User: The target is a HIT domain-containing protein from Alphaproteobacteria.

Target sequence: MPYGTQDFSEGEMGVHILVGAVFLTMAQPSQTAETAPLSPEALTCPLDRPYAEINPFARILRGELPSSRVYEDEEVVVIMPLEWEHPGHALVIPKVPVRSLLDMTQTQMGHALDVARRTGVAQQRALGATGFTITQNNGRNQDVCHVHFHVVPNTPSVADKSLSREELDRMAGRLRAVFPEE

Starting binder: MPEPPSPETELRAHMAAARLPPRLRDDPDRPGAREPLKVRIAPDGSAVELTFDDGSTRLVPVD

Advisor: All structures and binding changes here come from a computational model judging predicted interfaces, not from measurement.

User: The first mutant changes the binder's P to M at position 7, E to D at 10 and A to E at 18, all in the helix, plus V to A at loop position 62. What happens?

Advisor: The starting binder has no reliable placement, so the original contacts are unknown. This mutant is expected to be a weaker binder. Its placement is also uncertain, leaving the loss unexplained, and the start remains the current lead.

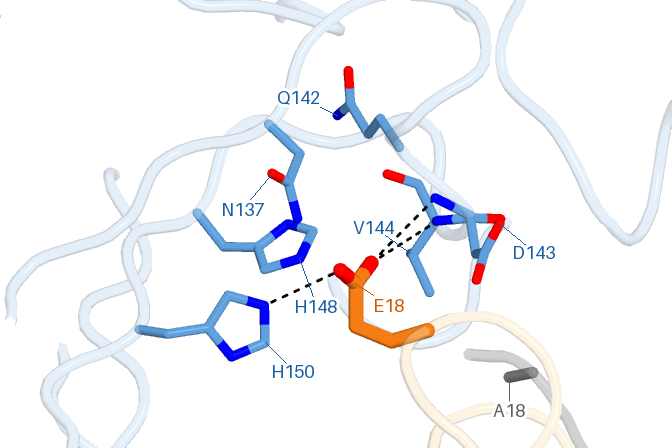
A to E at position 18 near target Q142, D143 and V144, with the old binder overlaid on the new pose (old side chain gray, new orange, target blue). Only one of the repeated predictions is pictured each time, with dashes for its possible hydrogen bonds; the text counts only contacts that most of the models share.

User: What about A to Q at position 18, alone?

Advisor: A18 has no dependable contacts. Predicted binding stays about level, the binder still finds no settled position, and the change is dropped.

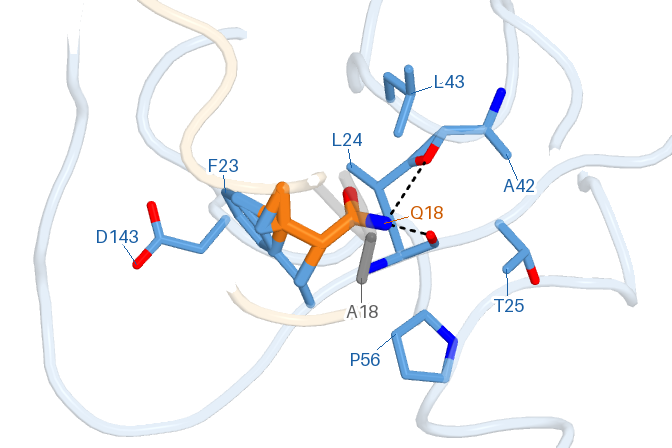
A to Q at position 18, overlaid, with target L43, P56 and D143.

User: And L to F at helix position 11?

Advisor: L11's partners are likewise unknown. The modelled interface is essentially unchanged. The larger ring brings no trustworthy docking, so leucine stays.

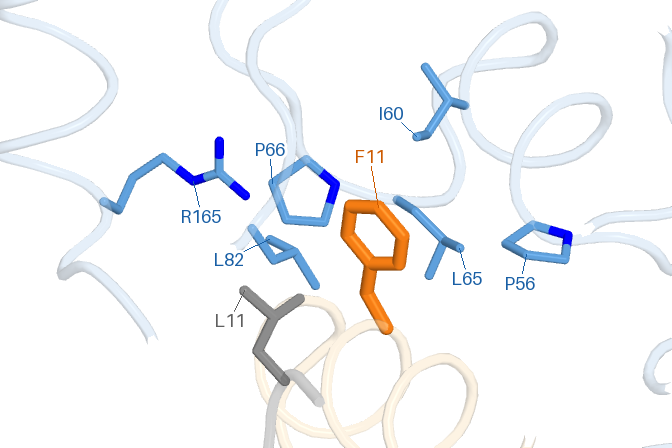
L to F at position 11, overlaid, with target I60, L65, P66 and L82.

User: What does P to R at helix position 22 do?

Advisor: P22 has no assignable partner. The change is predicted to stabilize the complex. The binder now has a defined pose, with R22 forming a salt bridge to target D143. That charge pair plausibly anchors the helix, and removing proline may also help it fold. This becomes the current lead.

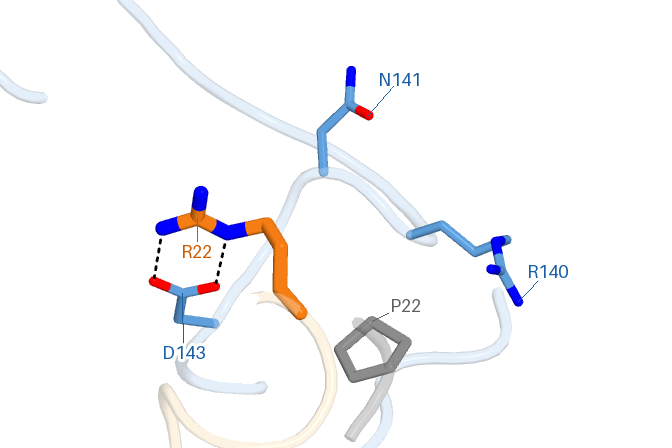
P to R at position 22, overlaid, with target R140, N141 and D143.

User: Next come H to F at position 14, P to Y at 21, R to I at loop position 34 and L to R at strand position 37.

Advisor: In the helix, H14 lies against target P56 and hydrogen-bonds to R59, while P21 rests on target L43. Binder R34 and L37 have no lasting contacts. The modelled interface improves, and all four are kept.

F14 nestles among target L38, A42, L43 and P56, and Y21 covers L43 and T44. I34 stays free, and R37 grazes target P40. As the binder shifts, its P7 gains target L65 and its P36 gains P40 and L43, while its E10 leaves L65 and its M15 leaves P56 and F57. Aromatic rings probably suit this greasy patch, but no single change can be credited.

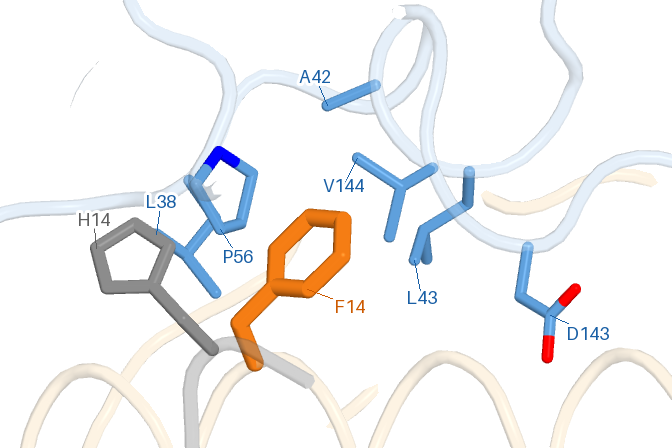
H to F at position 14, overlaid, with target L38, A42, L43 and P56.

User: How does P to E at loop position 36 fare?

Advisor: P36 sits against target P40, L43 and T44. Replacing it is predicted to diminish binding. E36 only brushes P40, the binder moves, and its A17 loses target L43. A flexible, charged side chain seems a poor substitute for a compact ring on this mostly nonpolar surface. Proline stays.

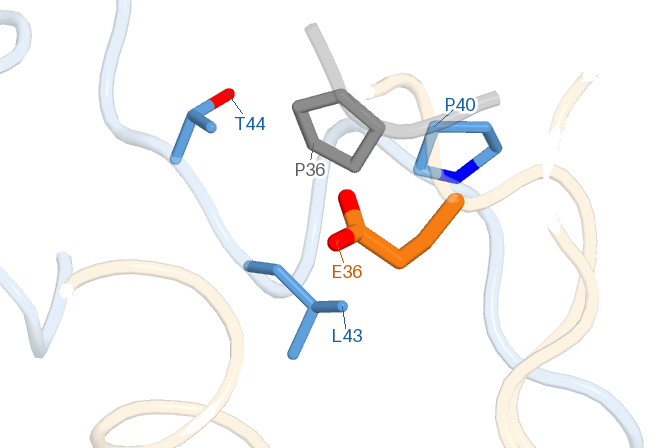
P to E at position 36, with target P40, L43 and T44.

User: What about M to F at helix position 15?

Advisor: M15 contacts target L82 and V144. The mutant is expected to be a stronger binder. F15 keeps both and adds P56 and F57, so the ring likely fills this hydrophobic site more fully. Binder L11, Y21 and P36 lose target I60, L43 and P40 respectively, but the mutant still becomes the current lead.

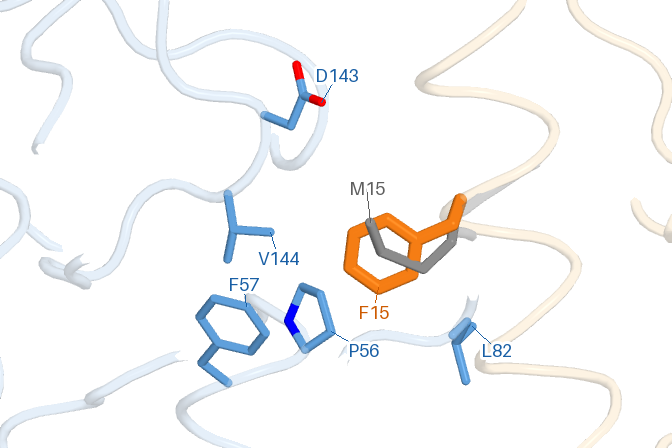
M to F at position 15, with target P56, F57, L82 and V144.

User: And E to W at loop position 35?

Advisor: E35 forms a salt bridge with target R140. The modelled interface deteriorates sharply. W35 leans on target T44 instead, the pose moves, and binder P36 comes away from target L43 and T44. Losing the charge pair and disturbing the neighboring proline probably both matter. The change is discarded.

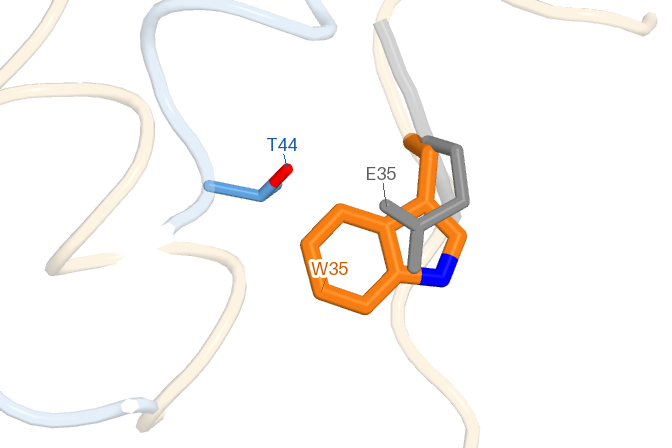
E to W at position 35, overlaid, with target T44.

User: What follows from A to R at loop position 33?

Advisor: A33 makes no persistent contact with the target. The change is predicted to boost binding and is carried forward. R33 has no persistent partner either, so the contacts do not explain the gain.

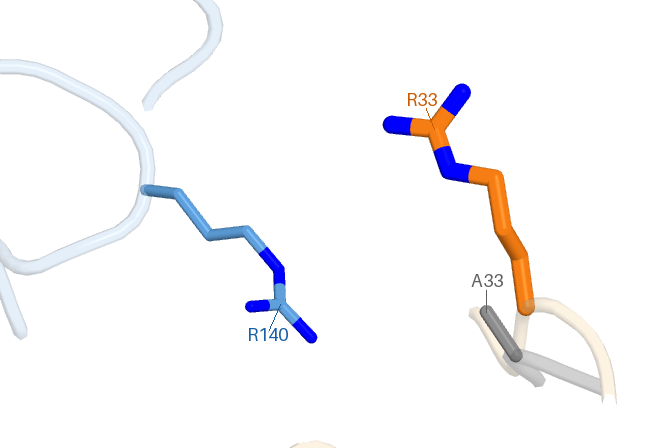
A to R at position 33, with target R140.

User: Suppose we combine P to G at loop position 4 with three helix changes: P to I at 7, R to N at 12 and R to H at 22.

Advisor: P4 is free, P7 touches target L65, and R22 pairs with target D143. R12 lies on target L82 and hydrogen-bonds to the L163 backbone, close to the like-charged R165. The set is predicted to destabilize the complex severely and is rejected. The binder can no longer be placed reliably. Losing R22 is a likely contributor, since its arrival first settled the pose, but the others may share the blame.

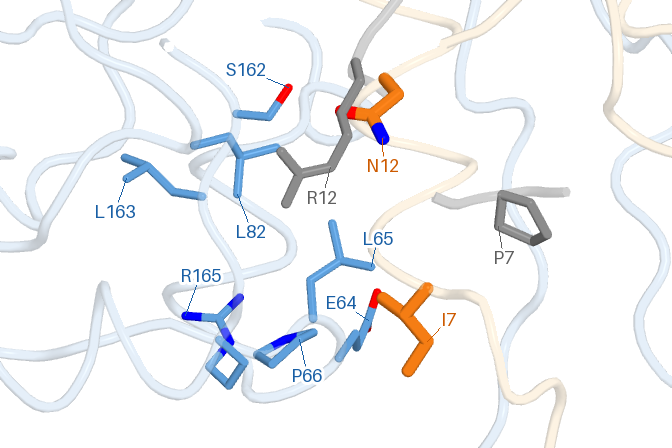
R to N at position 12 and P to I at position 7, with target L65, L82, L163 and R165.

User: How about A to S at loop position 42?

Advisor: Binder A42 has no regular partner. Expected binding hardly moves. Serine just skims target T35, apparently too lightly to matter, and the current lead stands.

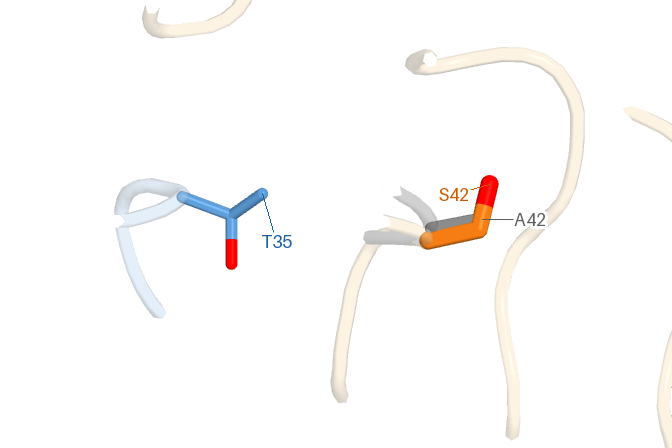
A to S at position 42, with target T35.

User: Another mutant has P to T at position 4, F to Y at 14, and, in the first strand, V to L at 39 and R to H at 40.

Advisor: Binder P4 and R40 are unengaged. F14 contacts target A42, L43 and P56, while V39 touches target L38 and P40 and makes a backbone hydrogen bond with L38. This is expected to be a weaker binder and is set aside.

In a shifted pose, Y14 trades L43 for L38 and hydrogen-bonds to the target's S39 backbone. L39 adds L43, H40 meets target T35, A36 and P37, and T4 stays free. Binder E10 gains target L38, and binder I41 bonds backbone to backbone with A36. The added contacts leave the loss unexplained, though a hydroxyl may suit the nonpolar site around position 14 poorly.

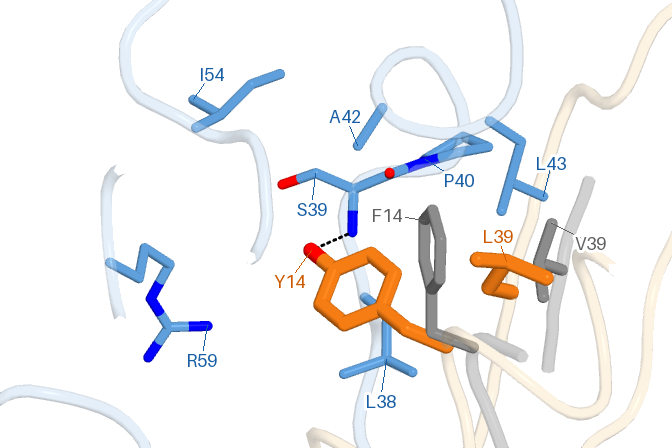
F to Y at position 14 and V to L at position 39, with target L38, S39, P40 and L43.

User: What if R to P at position 40 is made alone?

Advisor: R40 has no stable target contact. The change is predicted to destabilize the complex, so arginine remains. Proline has no partner either, although binder V39 gains target S39. Lacking a backbone NH, proline may distort the strand.

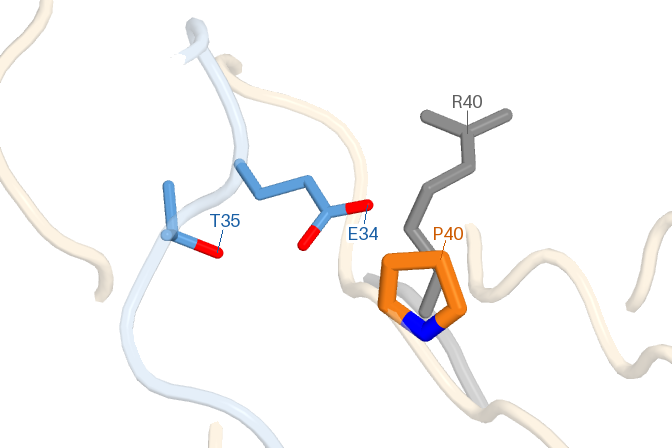
R to P at position 40, with target E34 and T35.

User: And R to Y at position 12 with R to K at 37?

Advisor: R12 contacts target L82 and the L163 backbone, near R165, and R37 grazes target P40. The pair is predicted to diminish binding, and neither is kept. Y12 preserves both contacts, adds target S162 and removes the like-charge pairing, while K37 still grazes P40. These contacts offer no clear cause.

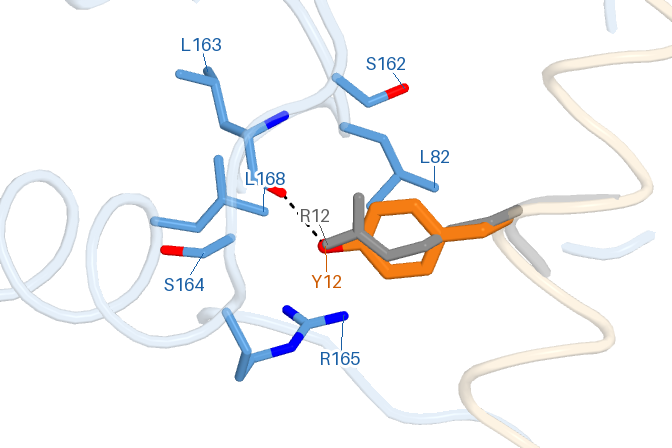
R to Y at position 12, with target L82, S162, L163 and R165.

User: What about P to W at position 7 with E to Y at 8, both in the helix?

Advisor: P7 touches target L65. E8 lies against target P66 and R165, forming a salt bridge with the latter. The modelled interface deteriorates greatly, and the current lead holds.

W7 reaches L65 and P66, but Y8 has no lasting partner. The binder shifts, its L11 swaps target P66 for P56, and its R12 leaves the L163 backbone and R165. The missing salt bridge and added bulk could each dislodge this end of the helix.

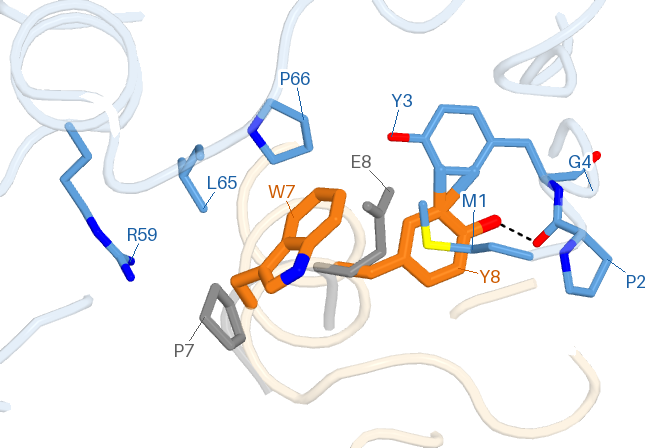
E to Y at position 8 and P to W at position 7, overlaid, with target R59, L65 and P66.

User: How do I to T at position 41 and P to R at 61, both in strands, turn out?

Advisor: I41 rests on target L38, while P61 has no steady partner. Together the changes are predicted to boost binding, and both are kept.

T41 only brushes L38, and R61 stays free. Elsewhere, binder R25 gains a salt bridge to target D143, I34 a backbone hydrogen bond to target R140, and V39 contact with target S39, while P36 loses target L43. The benefit looks indirect and cannot be assigned to either change.

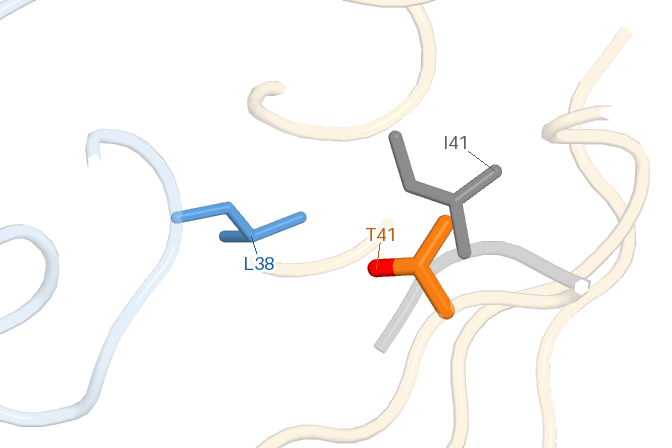
I to T at position 41, with target L38.

User: Which design is best overall, and what does this target want?

Advisor: That last mutant is best, with a confidently modelled interface and far stronger predicted binding than the start.

Final binder: MPEPPSPETELRAFFAAARLYRRLRDDPDRPGRIEPRKVRTAPDGSAVELTFDDGSTRLVRVD

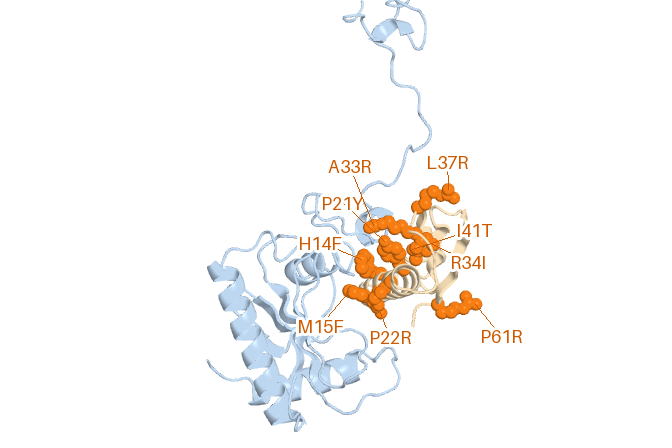
The whole final complex, target pale blue and binder pale orange, with side chains that differ from the start as orange spheres.

The predictions favor a helix with a hydrophobic center. Binder F14 covers target L38, A42, L43 and P56, F15 covers P56, F57, L82 and V144, and L11 meets L65, P66 and L82. Beside the helix, binder P36 rests on target P40 and T44, and V39 on L38, S39 and P40.

Complementary charges surround this center: binder R22 and R25 with target D143, E35 with R140, E8 with R165, E10 with R59, and R19 with E83. Single changes support R22, F15, E35 and P36 most directly, while R12 and E8 are tested only in combinations.

The predictions argue against giving up salt bridges for bulky aromatics, placing glutamate at binder position 36 or putting proline in the strand at 40. Extra contacts alone do not ensure a better modelled interface.